Q: The target is the tail protein from viral metagenome, possibly one domain of it, and the binder is an 85-residue minibinder.
Target sequence: MTVMDFLLEFSDAQNIAASTLSSGASVISSYVRDLGASEKDCFGVALTPDIGESGELEFNVQVAAVFTGAGAIVNAKLTTKASSATLSSGGTTLATLAIPALSAAGYRKSVKVPSGSVLQYIGVVYTASGGGLTAGTVDAWIGLDHEKTD
Starting binder sequence: GRLFLHYNEDGFRLRDLLRKVARSGSSATVTAIVRDVRTKRYRRATATFYRDGDELIATIDGRRYRVKWVLADKEHALLYLEEVQ

This is the structural model for those sequences.
């Protein structure tokens, strides 16, 4: 299954617990993508994406190194914002994937990107609930699709 | 059918080109990778973009596709294309 895939990467084994990820704290993904200011052509064609319309794009999060922290749940929030890459303040959450503590490397969750306006900046905001995350690294990206191989 | 078109260069340039096509009624041709949404097969293809009424149309291998949306950044662009009858 070698495919020329579009991949919009946000995290590549990013350490989200370099300081304990406590209640109320957040970490923004290593990569925040600048898609350019929203534009439409003179006929209303969206030249800034409502990428959920296809139903084929997926937001993916994968544990790269085990999540540690008693009772902690990592909330990976796909987040967009018009004005800046500082997504943790005033960003709009498009989707959330919750990954519990003690999830082993390779554990992966995915969700389809919902319909809605994607603004100029898009990335992931990581928070923890249920307890503080003391260790863990994560991969996160949007990809074209996921097909079950028979 | 439905296609994704992946332009693996400065995607803002492609987006600006499509805006000019829509505004001026000109046409433009690019080479990119197209991927069938259902089969997931891909190939290199030439797409010609032009305005048809209130739509942007891509012609690829003699078939016509409506441009549904454009995702672009400075590294690449991804277009979602839906075939017209």
């Amino acid at each position: 299954m070698t495919v020329m895939d579009f991949l919009l990467e946000f995290s590549d084994a990013q350490n989200i617990a370099a300081s304990t990820l406590s209640s109320g704290a957040s970490v923004i993904s290593s990569y925040v993508r600048d898609l350019g200011a929203s534009e439409k052509d003179c006929f209303g064609v969206a030249l800034t994406p409502d990428i959920g319309e296809s139903g084929e794009l997926e937001f993916n999060v994968q544990v790269a190194a085990v999540f540690t922290g008693a009772g902690a749940i990592v909330n990976a929030k796909l987040t967009t914002k018009a004005s800046s890459a500082t997504l943790s303040s005033g960003g709009t959450t498009l989707a959330t994937l919750a990954i519990p503590a003690l999830s082993a490397a390779g554990y992966r969750k995915s969700v389809k990107v919902p319909s809605g306006s994607v603004l100029q900046y898009i990335g992931v905001v990581y928070t923890a609930s249920g307890g503080g995350l003391t260790a863990g690294t994560v991969d996160a990206w949007i990809g074209l699709d996921h097909e079950k191989t028979d | 059918g439905r296609l994704f078109l992946h332009y693996n260069e400065d995607g803002f340039r492609l987006r600006d080109l499509l805006r000019k096509v829509a505004r001026s009624g000109s046409s433009a041709t690019v080479t990119a990778i197209v991927r069938d949404v259902r089969t997931k097969r891909y190939r290199r293809a030439t797409a010609t973009f032009y305005r048809d009424g209130d739509e942007l149309i891509a012609t690829i291998d003699g078939r016509r596709y409506r441009v549904k949306w454009v995702l672009a950044d400075k590294e690449h662009a991804l277009l979602y294309l839906e075939e017209v009858q």
Which surface of the target does the binder cover?

A: In the model, a mixed one. The target offers greasy side chains (M4, F6, L8, L35, F43, L47, I51, L57, L144) ringed by acids (E39, D41, E53, E56, D145), with R33 as a basic spot. The binder answers with its β-strands and helix 1: F4, H6, F12 and L71 cover nonpolar patches, while R2, R19, K40 and K68 face acids. All of this, structures and effects alike, is computed by a structure prediction model; nobody has measured binding.

Q: Start with strand 5 of the binder. What does the mutation V70I do?

A: It is predicted to be neutral, so the starting design remains the incumbent. V70 rests against the target's L47, and I70 has only slight contact with L47 and P49. Both side chains are nonpolar and close in size, which probably explains the small effect.

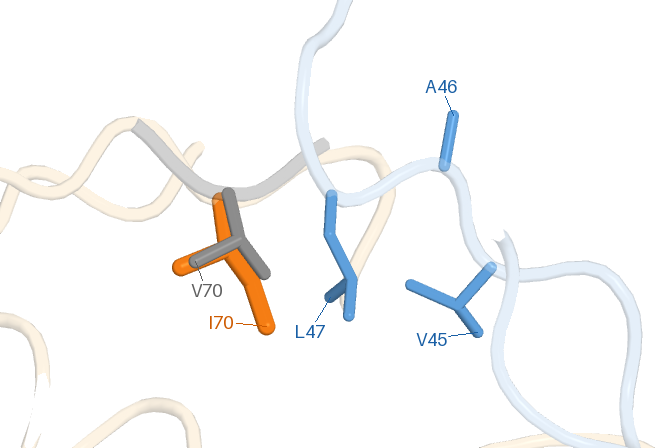
Close-up of V70I, with the old side chain gray, the new one orange and the target's V45, A46 and L47 blue. The close-ups each come from a single predicted structure, whose polar contacts are dashed; the discussion ignores those that don't recur across predictions.

Q: On strand 2, what about R35K?

A: Predicted affinity is essentially unchanged, and the mutation is not carried forward. R35 lies against the target's L144; K35 is modelled in salt bridges with D5 and D145 instead. Both residues are long and positively charged, so this acidic edge plausibly accepts either.

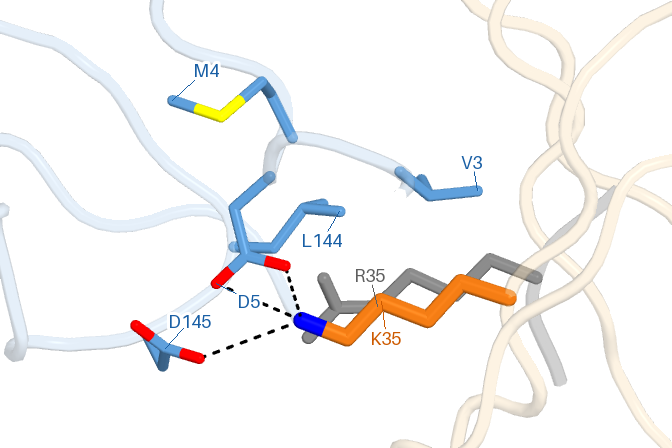
Close-up of R35K, with the target's V3, M4, D5, L144 and D145.

Q: Back on strand 5, how does L71R fare?

A: It is strongly deleterious by prediction, and the incumbent stays. L71 sits on the target's F6 and I51, whereas R71 has no reliably predicted position. A likely reason is that a charged side chain is a poor substitute for a nonpolar one against this greasy pair.

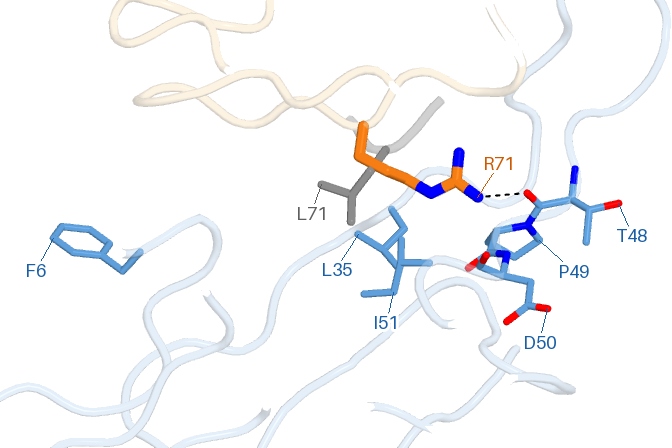
Close-up of L71R, with the target's F6, L35, T48, P49, D50 and I51.

Q: In helix 1, what happens with R19A?

A: This variant outperforms the incumbent in silico and replaces it. That may surprise, because R19 forms a salt bridge with the target's E39 and A19 makes no lasting contact at all. The contacts don't explain the gain; they show only that this salt bridge is dispensable in the model.

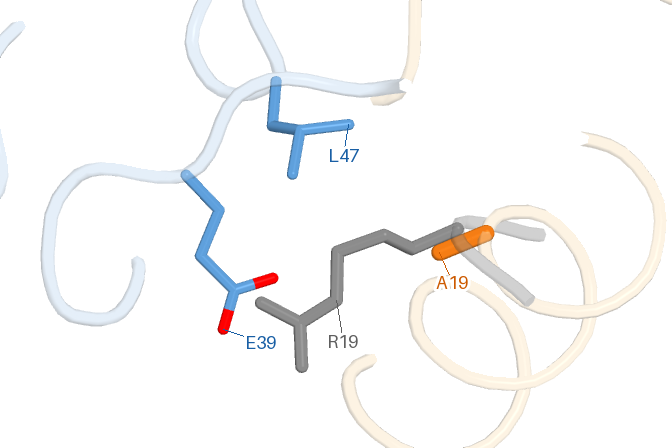
Close-up of R19A, with the target's E39 and L47.

Q: With A19 now in the incumbent, what does R2Y do on strand 1?

A: Predicted affinity falls sharply, so R2 is kept. Its side chain hydrogen-bonds to the backbone of the target's S54 and forms a salt bridge with E56. Y2 can't be placed with confidence, and being uncharged it cannot replace the salt bridge, which probably accounts for at least part of the loss.

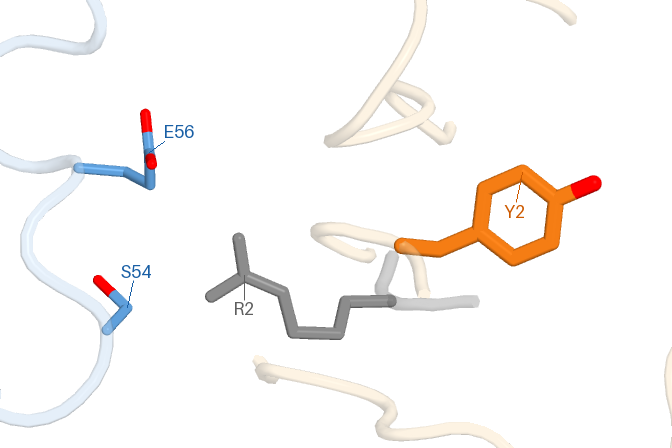
Close-up of R2Y, the variant laid onto the earlier design's pose, with the target's S54 and E56.

Q: And Y42V, on strand 3?

A: The variant is superior by the score and becomes the incumbent. Y42 touches the target's V3, while the smaller V42 is modelled against T2, V3 and M4. A compact nonpolar side chain seems to suit this patch better than a bulky aromatic one.

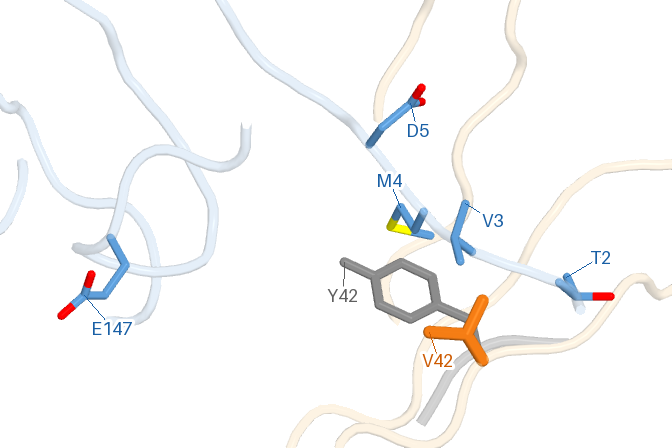
Close-up of Y42V, with the target's T2, V3, M4, D5 and E147.

Q: The incumbent now carries A19 and V42. Does D73E on strand 5 change anything?

A: Very little: it scores as neutral and is left out. D73 forms a salt bridge with the target's R33. E73 keeps that bridge and adds contact with L8 and L35, yet the extra contact brings no predicted benefit. The shared negative charge is probably what matters opposite R33.

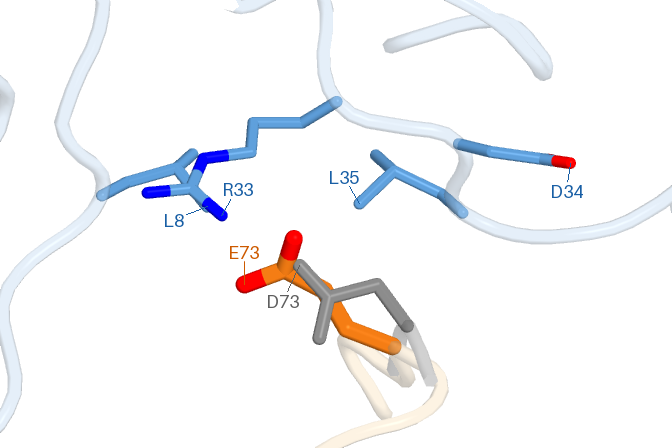
Close-up of D73E, with the target's L8, R33, D34 and L35.

Q: Next come two mutations together, H6R on strand 1 and Y80Q on strand 6. What is the result?

A: H6R/Y80Q underperforms badly in silico, and the incumbent stands. H6 lies on the target's M4 and F6; R6 keeps M4, loses F6, and gains V3 along with a hydrogen bond to its backbone. Y80 rests on S54, while Q80 hydrogen-bonds to S54 and E56. New polar contacts evidently don't rescue the variant, but the pair can't show which mutation does the harm.

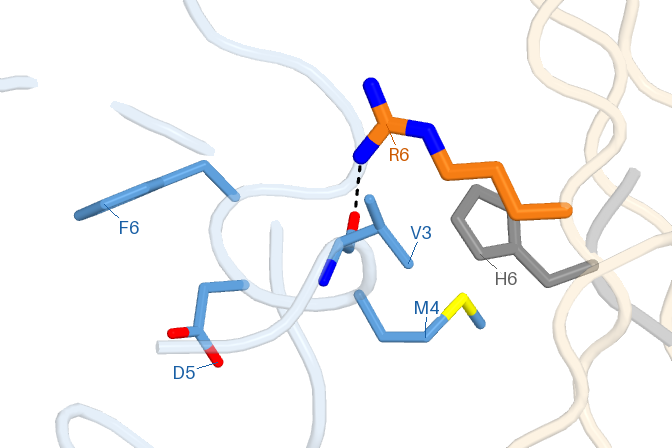
Close-up of H6R from the double variant, with the target's V3, M4, D5 and F6.

Q: Then what does H6R do by itself?

A: It is still highly deleterious by prediction, so H6 stays. This shows that H6R is damaging without Y80Q, though Y80Q alone remains untested. Here R6 touches the target's M4, D5 and F6 and hydrogen-bonds to the backbone of D5, so its own contacts look adequate and don't explain the drop. Elsewhere, A22 loses F43 and R35 loses its salt bridge with D145, which may contribute.

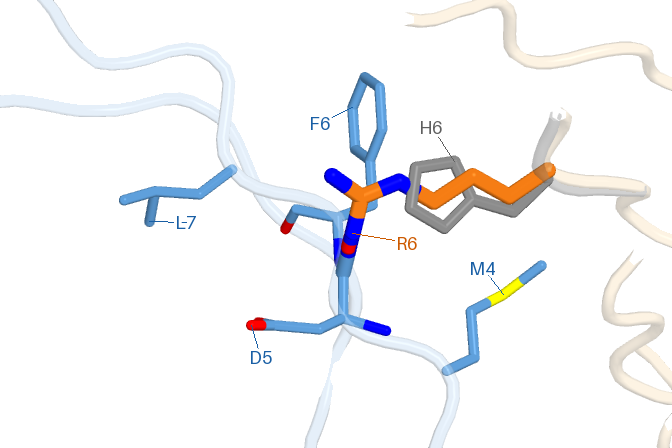
Close-up of H6R alone, with the target's M4, D5, F6 and L7.

Q: Another pair: V37L, in a loop, and H76Q, on strand 6. How does it compare?

A: Predicted affinity rises, and V37L/H76Q becomes the incumbent. L37 stays against the target's E56, as V37 was. Q76 remains on F6, like H76, and adds a side-chain hydrogen bond to the backbone of L7. That bond may help, but the two mutations were never separated, so neither can claim the gain.

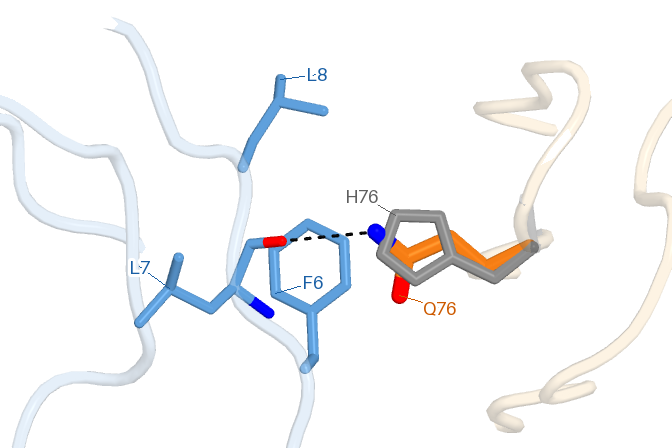
Close-up of H76Q from the double variant, with the target's F6, L7 and L8.

Q: From that new incumbent, what do I33Q and R35Q do together on strand 2?

A: I33Q/R35Q is far inferior by the score and is dropped. I33 sits on the target's T2 and M4, but Q33 touches V3 instead. Q35 keeps R35's contacts with M4 and L144 while giving up the positive charge. Placing a polar side chain at 33 and removing charge at 35 could each hurt; the pair doesn't say which dominates.

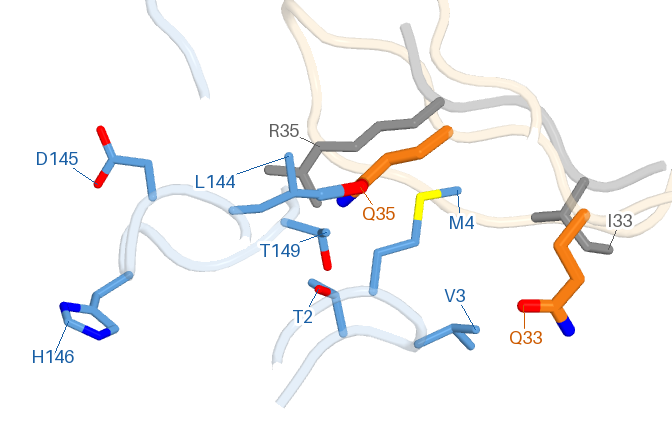
Close-up of I33Q and R35Q, with the target's T2, V3, M4, L144, D145, H146 and T149.

Q: What about F4T on strand 1 combined with R51H on strand 3?

A: The model predicts a large loss for F4T/R51H, and the incumbent is unchanged. F4 spans the target's M4, S54, E56, L57 and L144; T4 reaches only L144. R51 lies on F43, and H51 finds no stable partner. Both positions lose contact, so the blame can't yet be divided.

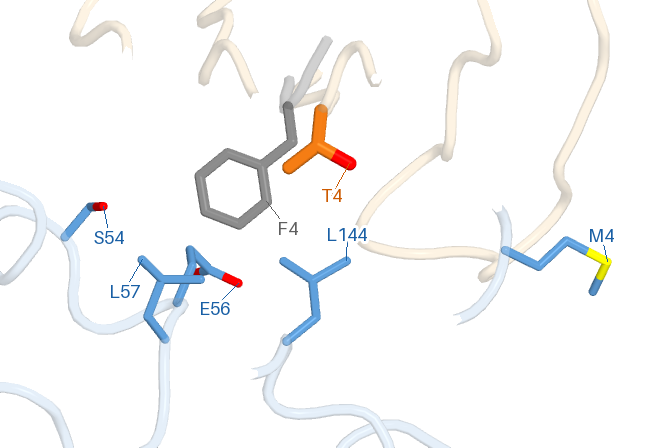
Close-up of F4T from the double variant, with the target's M4, S54, E56, L57 and L144.

Q: Does F4T alone settle that?

A: Partly. F4T on its own is also severely deleterious in silico, and F4 is retained. T4 has just a marginal contact with the target's L144, so a small, partly polar side chain probably cannot fill the space the phenylalanine covers. What R51H adds is still unknown.

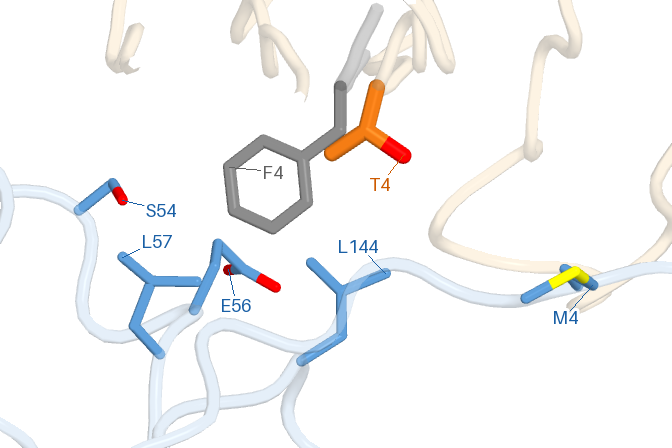
Close-up of F4T alone, with the target's M4, S54, E56, L57 and L144.

Q: Suppose position 4 gets a long, charged residue: F4R, together with A22L in helix 1?

A: Predicted affinity is far lower for F4R/A22L, and the incumbent holds. Neither R4 nor L22 is placed confidently, whereas F4 covers its broad patch and A22 touches the target's D41. Losing the aromatic side chain at 4 is a plausible cause, but A22L could share in it.

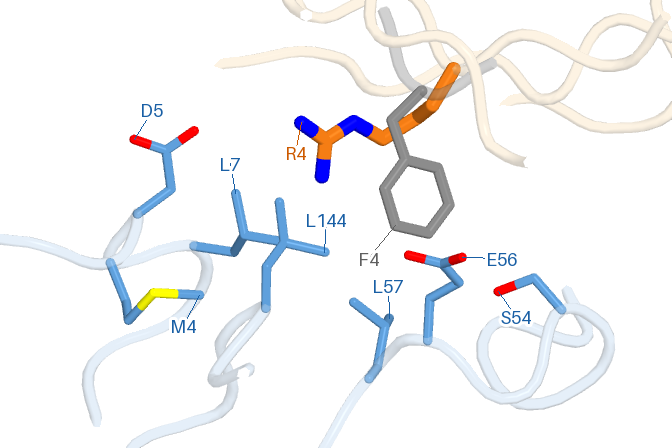
Close-up of F4R, with the target's M4, D5, L7, S54, E56, L57 and L144.

Q: Helix 1 has a phenylalanine too. What does F12R do?

A: It is predicted to be deleterious, plainly though not as drastically as the F4 variants, and F12 stays. F12 packs against the target's L35 and G36; R12 only grazes G36. Swapping a nonpolar aromatic for a charged side chain likely forfeits the contact with L35.

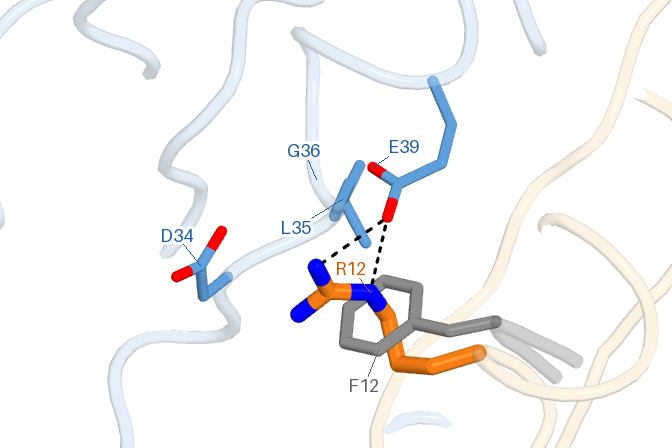
Close-up of F12R, with the target's D34, L35, G36 and E39.

Q: And A22I in helix 1 with L78V on strand 6?

A: A22I/L78V is much worse by prediction and is not adopted. I22 actually gains contacts, touching the target's C42 and F43 as well as D41. V78 keeps F6 but loses L57, and V42 loses T2 and V3. So extra contact at 22 doesn't ensure a better score, and the smaller side chain at 78 may cost something; the pair leaves their shares open.

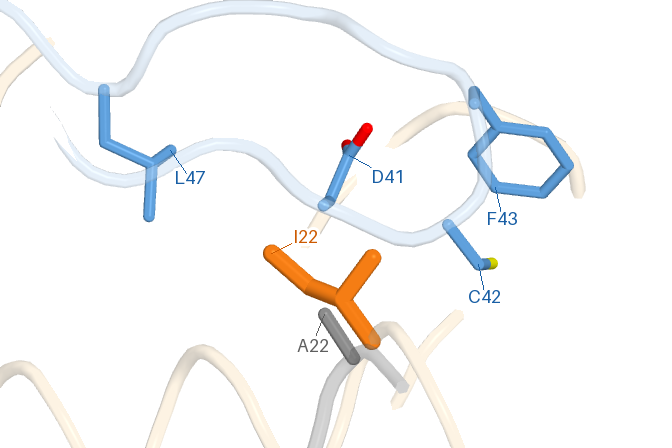
Close-up of A22I, with the target's D41, C42, F43 and L47.

Q: How does a smaller nonpolar residue do at position 4, in F4V combined with R44Y on strand 3?

A: F4V/R44Y underperforms by a wide margin in silico, so the incumbent remains. V4 retains only the target's L144 from F4's wide footprint. R44 has a faint contact with T2, and Y44 has none that lasts. The whole pose also shifts, which blurs the cause, though V4's smaller size fits the loss of contact.

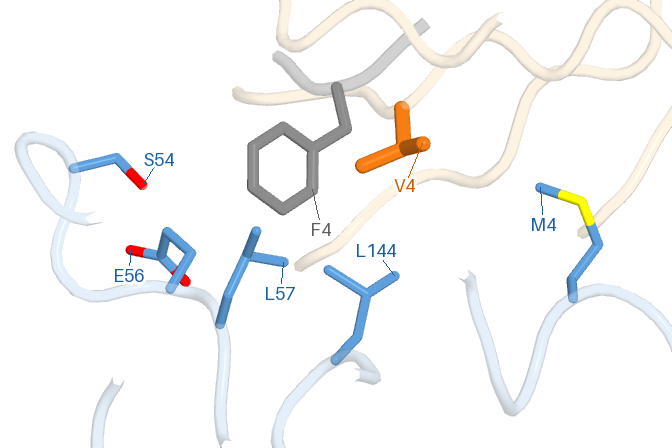
Close-up of F4V, with the target's M4, S54, E56, L57 and L144.

Q: Which design ranks best overall, then?

A: The incumbent carrying R19A, Y42V, V37L and H76Q. It is predicted to be far superior to the starting design, and its interface is modelled with confidence.
Final binder sequence: GRLFLHYNEDGFRLRDLLAKVARSGSSATVTAIVRDLRTKRVRRATATFYRDGDELIATIDGRRYRVKWVLADKEQALLYLEEVQ

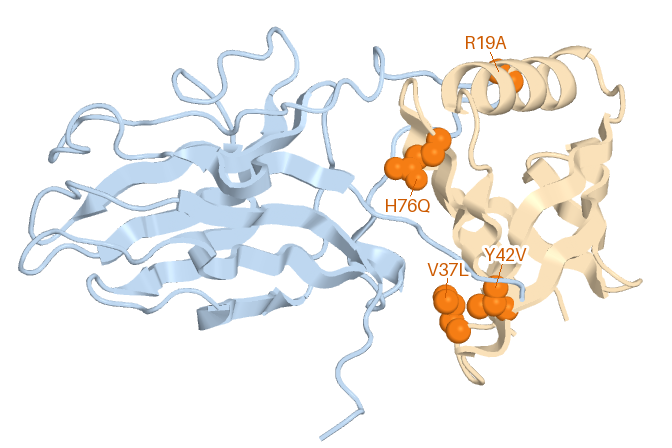
The whole final complex, with the target pale blue, the binder pale orange and the side chains that differ from the start shown as orange spheres.

Q: What does this target want from a binder?

A: The predictions favor a broad aromatic at position 4, over the target's M4, L57 and L144: threonine alone fails, and arginine and valine fail in pairs. They favor keeping F12 by L35, a nonpolar residue at 71 by F6 and I51, and H6 by M4 and F6, where arginine scores poorly even when it makes contacts. Position 42 prefers compact valine to tyrosine.

Charge pays only in places. R2 looks important beside E56, and tyrosine is no substitute. Position 35 tolerates arginine or lysine, and 73 tolerates aspartate or glutamate facing R33, yet the model prefers alanine to arginine at 19 despite E39 nearby. Leucine at 37 with glutamine at 76 is favored as a pair.

What to avoid is charge on the greasy patches and shrinking F4. More tentatively, because these were tested only in combination, avoid enlarging A22, trimming L78, or making both 33 and 35 glutamine. Nor should contacts simply be counted: some variants gain them and still score worse.